User: The target is a PARP-type domain-containing protein from Hoylesella.

Target sequence: MKAINNKIVRARKPHHCDFCGCKIEKGAMYNLQFNKDGGDVWSNREHLECFELTSIIEFGDYDGITEQLFCEAIQDYIYKNHYDENLDDISDEWQKLNRYEASKRILQELNEAGVKHLKLSI

Starting antibody Fv, numbered sequentially along each chain: VH: QVQLQQPGAELVKPGASVRLSCKASGYPFLLHRMYWVRQRPGQGLQSIGGISPLLGSANFNERFKTKATLTVDKSSSIAYLQLNSLTSEDSAVYYCTREGGDRPSHFLDYWGQGTLVTVSA VL: DIQMTQTTSSLSASLGDRVTISCRASQDISNYLNWYQQKPDGTVKLLIYYTSNLGSGVSSRFSGSGSGTDYSLTIKNLEQEDIATYFCQQDYKLPFTFGGGTKLEIK

Structure prediction before any mutation:
Amino acid sequence: MKAINNKIVRARKPHHCDFCGCKIEKGAMYNLQFNKDGGDVWSNREHLECFELTSIIEFGDYDGITEQLFCEAIQDYIYKNHYDENLDDISDEWQKLNRYEASKRILQELNEAGVKHLKLSI
Amino acid sequence: QVQLQQPGAELVKPGASVRLSCKASGYPFLLHRMYWVRQRPGQGLQSIGGISPLLGSANFNERFKTKATLTVDKSSSIAYLQLNSLTSEDSAVYYCTREGGDRPSHFLDYWGQGTLVTVSA
Amino acid sequence: DIQMTQTTSSLSASLGDRVTISCRASQDISNYLNWYQQKPDGTVKLLIYYTSNLGSGVSSRFSGSGSGTDYSLTIKNLEQEDIATYFCQQDYKLPFTFGGGTKLEIK
Repeated sequence: MKAINNKIVRARKPHHCDFCGCKIEKGAMYNLQFNKDGGDVWSNREHLECFELTSIIEFGDYDGITEQLFCEAIQDYIYKNHYDENLDDISDEWQKLNRYEASKRILQELNEAGVKHLKLSI
Repeated sequence: QVQLQQPGAELVKPGASVRLSCKASGYPFLLHRMYWVRQRPGQGLQSIGGISPLLGSANFNERFKTKATLTVDKSSSIAYLQLNSLTSEDSAVYYCTREGGDRPSHFLDYWGQGTLVTVSA
Repeated sequence: DIQMTQTTSSLSASLGDRVTISCRASQDISNYLNWYQQKPDGTVKLLIYYTSNLGSGVSSRFSGSGSGTDYSLTIKNLEQEDIATYFCQQDYKLPFTFGGGTKLEIK
């Protein structure tokens, strides 16, 4: 169903973020999320920034946030906000970022703009 | 259990500055934004601004942009509100409150007890 | 900024009564509306979030409803402990803003 607990932990080995898919480096702090739905219990690992970003992005009536859904949302944001008409594509600066780097910058931009609810176009 | 501990009172002189503290415990401090709310005597609640403990970045209600500064100490789990150039109009109760984690809302689920700031000559 | 208006500043009722407190936003806030109770000693507690969800440990005597710009809080079967000031607040966008409050007294 929904997250039953969140805990900040230090990575003792590399992991992958269940939202952006990028590496959580050894020694980094991340969110360990415990989830329950019916009789099933499982855990997710997320970069702290990616986890915070999910509190702003509205994913609608989805039954959980998959890596694919998260990545589509950040791509949609970048296309809408950082399109370069000269390239007919997103700007060079944004093209070079991996998904984790992009997520951090999106979070900073949304916080500065005071946006608490970002609707998906998809 | 979640707690936000604030000192009960501060007495300050006009023109001075004060830094109010909010000690957080019982939850993952970095995962919850912290907000500050002012209440003048006999008045309602007025948002001052908020801060992301993760990023250290703050946002402000426009009327407080030059009056207030928000900071955090991540290692101690303490949020700070600094008020500058105090006048008698700044005499009020100042609350810290945290943003909850439950979607889809950003409700303020736990509140400190408030600090009464009295600005008096 | 989104202006939140509670036109009733004070309200008097009897034990066991049912009361409704209104709140209006200056623009559509898409149900991003919360209610808080401030006791006479200054203690503030979340009652309702996202229009109609009860906060943790909050009595089911409280309920919320509304949409768009118009919202309400209902308290049924009033008890002595319900003496307080009630504030609505929008979390649709920053800065968060509060209604002026409705002070509830019990005769």

All structures and binding changes here are computed predictions, unconfirmed by measurement.

The first variant combines heavy-chain L55V and light-chain Y32L. L55 rests against target L107, while Y32 hydrogen-bonds to target E58 and H117 and packs against the latter. What happens?

Expert: The pair is predicted to be deleterious, so the starting design remains the current lead. No reliable pose emerges. Valine has less reach and leucine cannot form tyrosine's hydrogen bonds, so either change could be responsible.

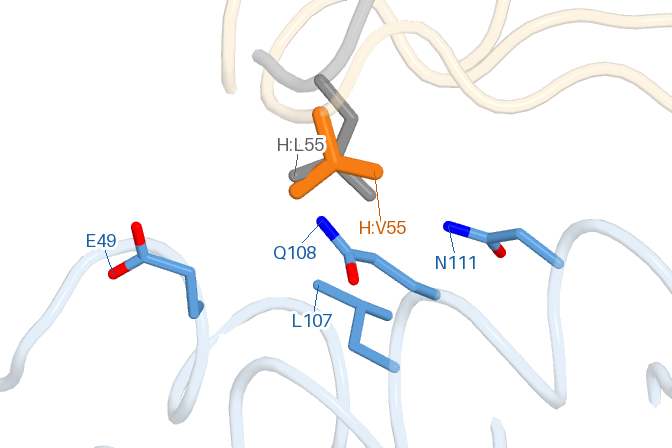
Heavy-chain L55V near target L107, with the old side chain gray, the new one orange and target residues blue. Throughout, dashed lines are the polar contacts of just the one model drawn; only those that persist from model to model count as bonds in the text.

User: What about heavy-chain S52R with L54R? In CDR-H2, S52 grazes target E52, and L54 lies against target L48 and E49.

Expert: Predicted affinity is much lower, and the binding geometry is uncertain. The nearby glutamates look inviting for arginine, but two long, charged side chains may not fit against this helix.

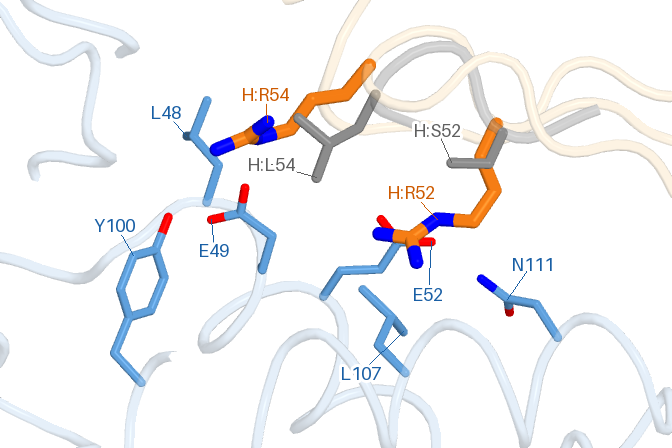
Heavy-chain S52R and L54R, overlaid on the earlier design's pose, near target L48, E49 and E52.

User: Light-chain Y92, in CDR-L3, only brushes target K116 and H117. How does Y92F fare?

Expert: It is predicted to be neutral and is not kept. Phenylalanine makes the same glancing contacts, suggesting that the hydroxyl contributes little.

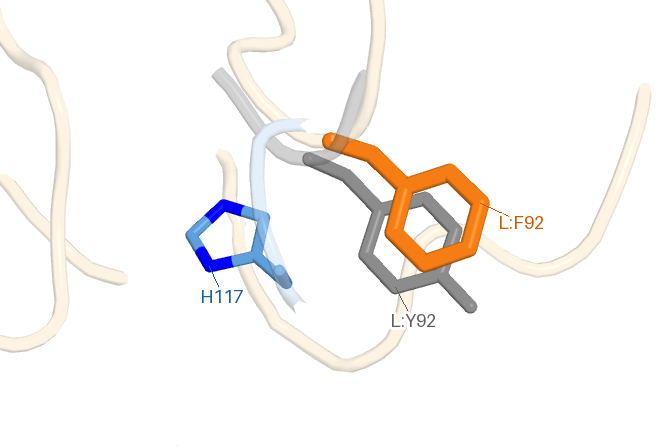
Light-chain Y92F beside target H117.

User: Heavy-chain E99, in CDR-H3, forms a salt bridge with target K116. What does E99A do?

Expert: It is expected to hurt. The complex cannot be placed with confidence, probably because alanine leaves the lysine without its charge partner.

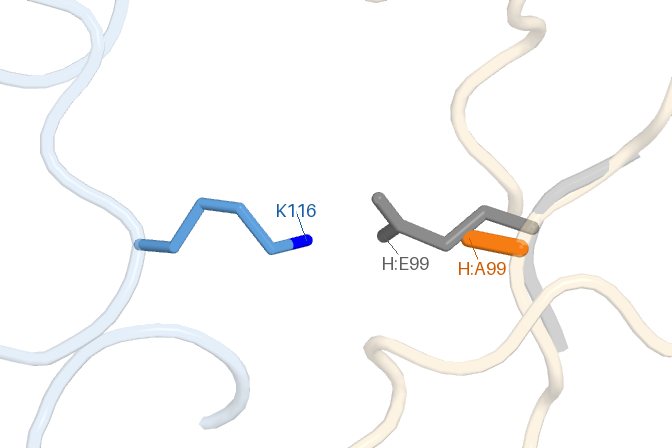
Heavy-chain E99A beside target K116.

User: And heavy-chain L31A with Y35N? In CDR-H1, L31 packs against target I8 and F51, and Y35 hydrogen-bonds to target K116.

Expert: This variant is predicted to bind more weakly, with no dependable pose. Alanine offers less hydrophobic surface and asparagine may fall short of the lysine, but the two effects cannot be separated.

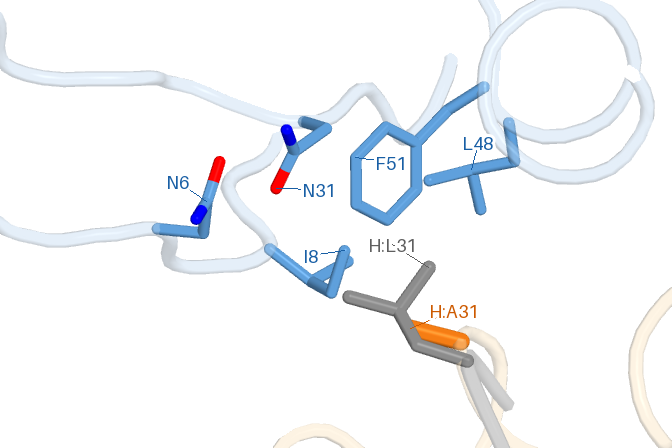
Heavy-chain L31A near target I8 and F51.

User: Take light-chain D91T with Y92W. D91 hydrogen-bonds through its backbone to target H117, and Y92 has only its faint contacts with target K116 and H117.

Expert: Together they are predicted to be strongly deleterious, and the pose is unresolved. A branched threonine or a bulky tryptophan might distort the loop that presents this backbone bond.

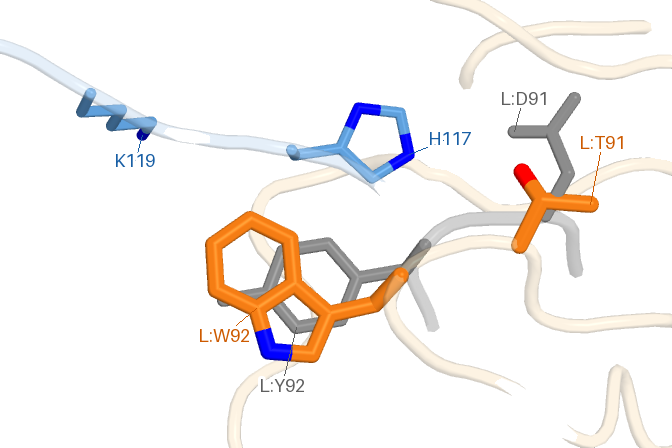
Light-chain D91T and Y92W near target H117 and K119.

User: What about heavy-chain Y35G alone, at the tyrosine that hydrogen-bonds to target K116?

Expert: Predicted affinity is far lower, and no convincing arrangement of the complex appears. Glycine gives up both hydroxyl and ring, which likely removes a partner for the lysine and support for the surrounding loops.

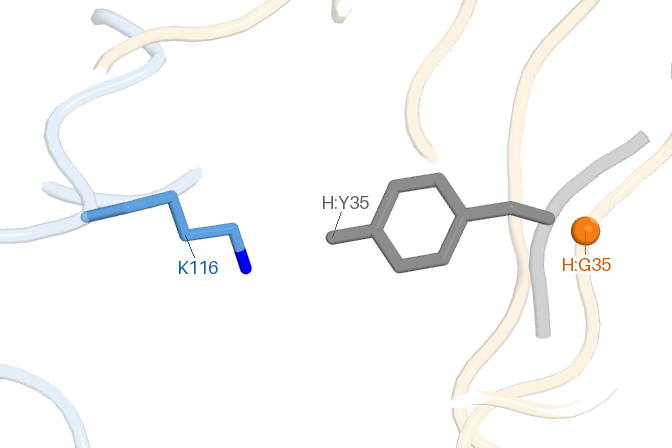
Heavy-chain Y35G beside target K116.

User: Next is heavy-chain P104L with light-chain Y92N. P104, in CDR-H3, skims target H117, and Y92 skims target K116 and H117.

Expert: The pair is predicted to be beneficial and becomes the current lead. Both new residues remain marginal contacts. Elsewhere, heavy-chain S52 gains a hydrogen bond to target E52, and heavy-chain R103 gains packing on target I65 while losing its bond to the target T54 backbone. Replacing proline may let the loop settle differently, but neither change can be credited alone.

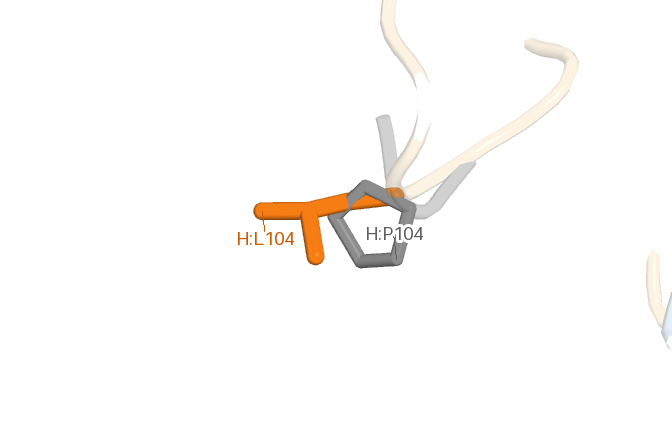
Heavy-chain P104L, with no target residue close enough to be drawn.

User: Light-chain Y32, in CDR-L1, hydrogen-bonds to target E58 and H117 and packs on H117. How does Y32F compare with the current lead?

Expert: It is predicted to be harmful. The ring still meets H117, but both hydrogen bonds disappear, so the hydroxyl appears to matter here.

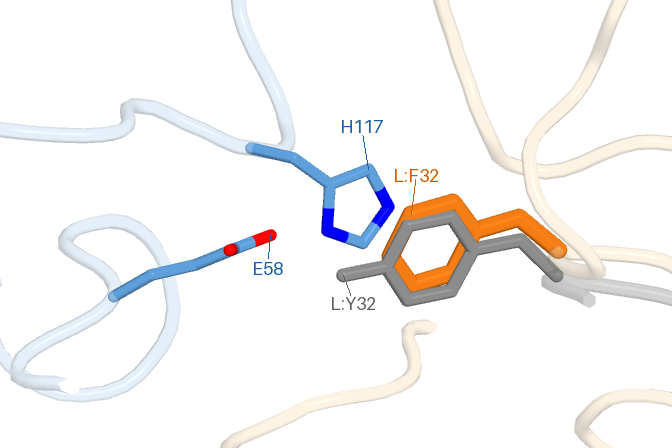
Light-chain Y32F near target E58 and H117.

User: Heavy-chain R103 now lies against target T54 and I65. What follows from R103E?

Expert: The variant is predicted to bind much more weakly, without a trustworthy pose. Glutamate is shorter and reverses the charge, which may suit neither that packing nor a target stretch containing E58 and D61.

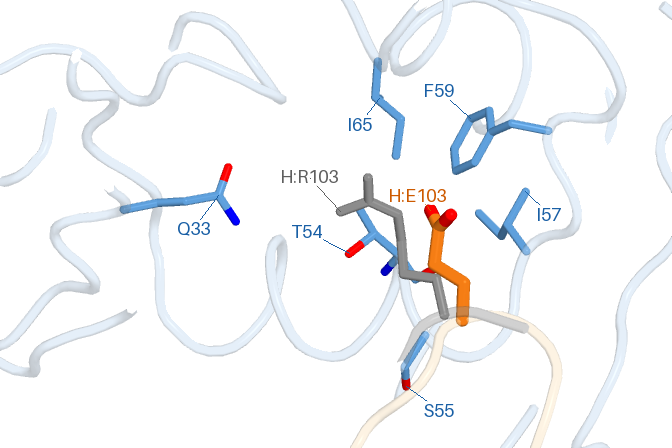
Heavy-chain R103E, overlaid on the earlier design's pose, near target T54 and I65.

User: And heavy-chain L55W, where leucine contacts target L107?

Expert: That change is expected to hurt. Tryptophan packs on target E49 instead, while heavy-chain L54 loses E49 and heavy-chain S52 loses its bond to target E52. The large ring seems to displace its neighbors.

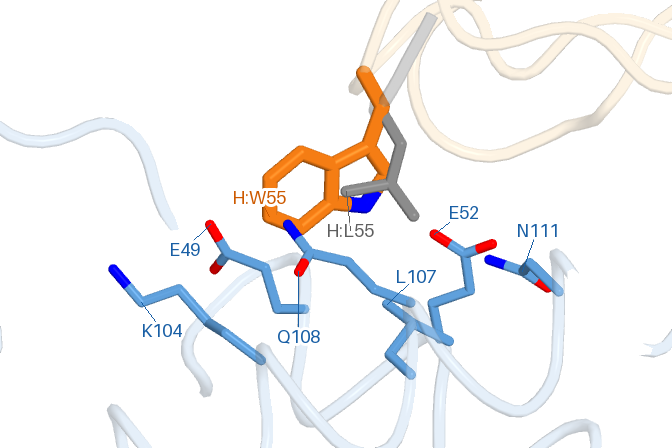
Heavy-chain L55W near target E49, E52 and L107.

User: Heavy-chain G101, in CDR-H3, has no consistent contact with the target. What does G101H do?

Expert: Predicted affinity is higher, and this becomes the current lead. Histidine packs against target F51, plausibly covering aromatic surface that glycine cannot reach. That apparently outweighs two losses: heavy-chain R103 leaves target I65, and light-chain Y32 drops its hydrogen bond to target H117.

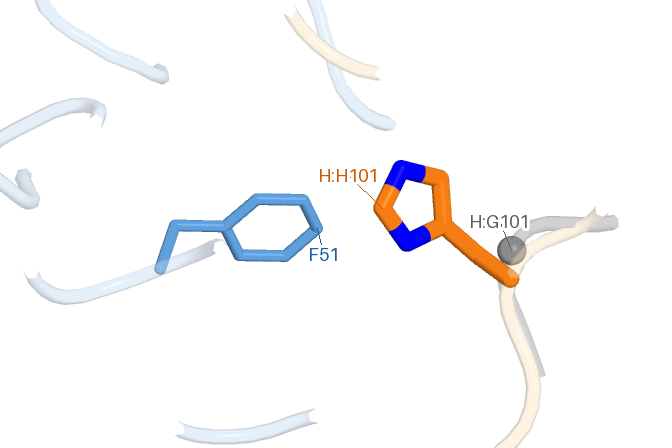
Heavy-chain G101H beside target F51.

User: Consider heavy-chain L31N with L104V. L31 sits against target I8 and F51, while L104 hardly meets target H117.

Expert: The combination is predicted to be very harmful. Asparagine keeps I8 but loses F51, and valine stays peripheral. Heavy-chain S52 also loses its bond to target E52, and heavy-chain H106 its packing on target H117. A polar amide probably suits the hydrophobic patch poorly, though valine could also disturb CDR-H3.

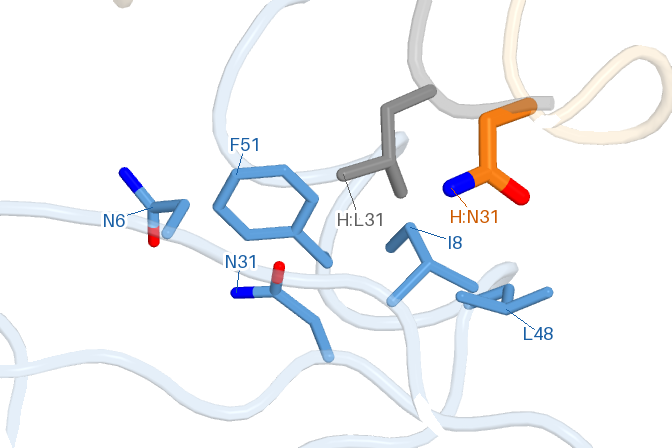
Heavy-chain L31N near target I8 and F51.

User: In the current lead, heavy-chain R33 forms a salt bridge with target E52, hydrogen-bonds to target N111 and sits near the positive charge of target K116. What about R33Y?

Expert: It is predicted to bind much more tightly and becomes the current lead. Tyrosine both hydrogen-bonds to and packs against E52 and N111, although heavy-chain H106 loses its contacts with target S55. The likely advantage is that a neutral ring keeps both polar partners and adds packing without repelling K116.

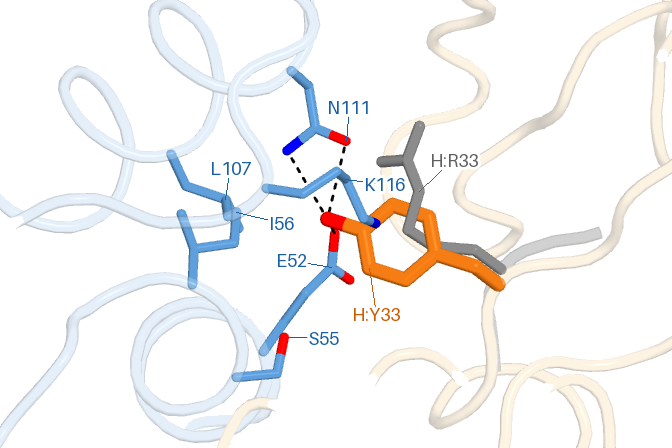
Heavy-chain R33Y among target E52, N111 and K116.

User: How does heavy-chain L104Y fare, given leucine's minimal contact with target H117?

Expert: Predicted affinity is lower, so the change is dropped. Tyrosine hydrogen-bonds to the target G60 backbone, heavy-chain H106 regains target S55, and light-chain L94 gains a backbone bond with target G114. These added contacts do not explain the outcome.

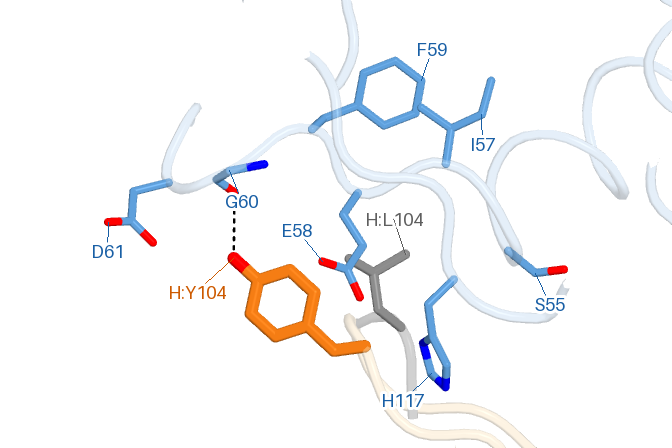
Heavy-chain L104Y near target G60 and H117.

User: Which design comes out best overall?

Expert: The one carrying heavy-chain R33Y, G101H and P104L with light-chain Y92N. It is predicted to bind much more tightly than the start, with a confidently modelled interface.

Its sequence is: VH: QVQLQQPGAELVKPGASVRLSCKASGYPFLLHYMYWVRQRPGQGLQSIGGISPLLGSANFNERFKTKATLTVDKSSSIAYLQLNSLTSEDSAVYYCTREGHDRLSHFLDYWGQGTLVTVSA VL: DIQMTQTTSSLSASLGDRVTISCRASQDISNYLNWYQQKPDGTVKLLIYYTSNLGSGVSSRFSGSGSGTDYSLTIKNLEQEDIATYFCQQDNKLPFTFGGGTKLEIK

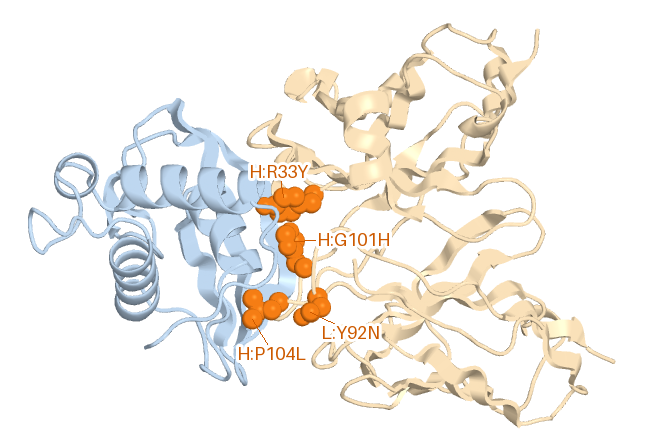
The final complex, with the target pale blue, the binder pale orange and side chains that differ from the start as orange spheres.

User: What does this target want from a binder?

Expert: The predictions favor surrounding target K116 with an acid at heavy-chain 99, a tyrosine hydroxyl at heavy-chain 35, and packing from heavy-chain H106 and light-chain L94 and F96. Close by, heavy-chain 33 does better with tyrosine than arginine, bridging target E52 and N111. Light-chain 32 favors tyrosine too, its ring against target H117 and its hydroxyl on target E58, while the light-chain D91 backbone also holds H117.

On the hydrophobic side, heavy-chain P28, L30 and L31 cover target I8, with L31 and H101 meeting target F51. The favored CDR-H2 keeps a small serine at 52 and leucines at 54 and 55 against target L48 and L107. Heavy-chain 103 prefers arginine to glutamate and ends up bonded to the target G60 backbone. Heavy-chain L104 and light-chain N92 are favored as a pair despite little direct contact.

The predictions argue against stripping K116 of its partners, crowding CDR-H2 with arginines or tryptophan, and placing tyrosine at heavy-chain 104. Small or polar residues at heavy-chain 31 also look unfavorable, though they appear only in paired changes.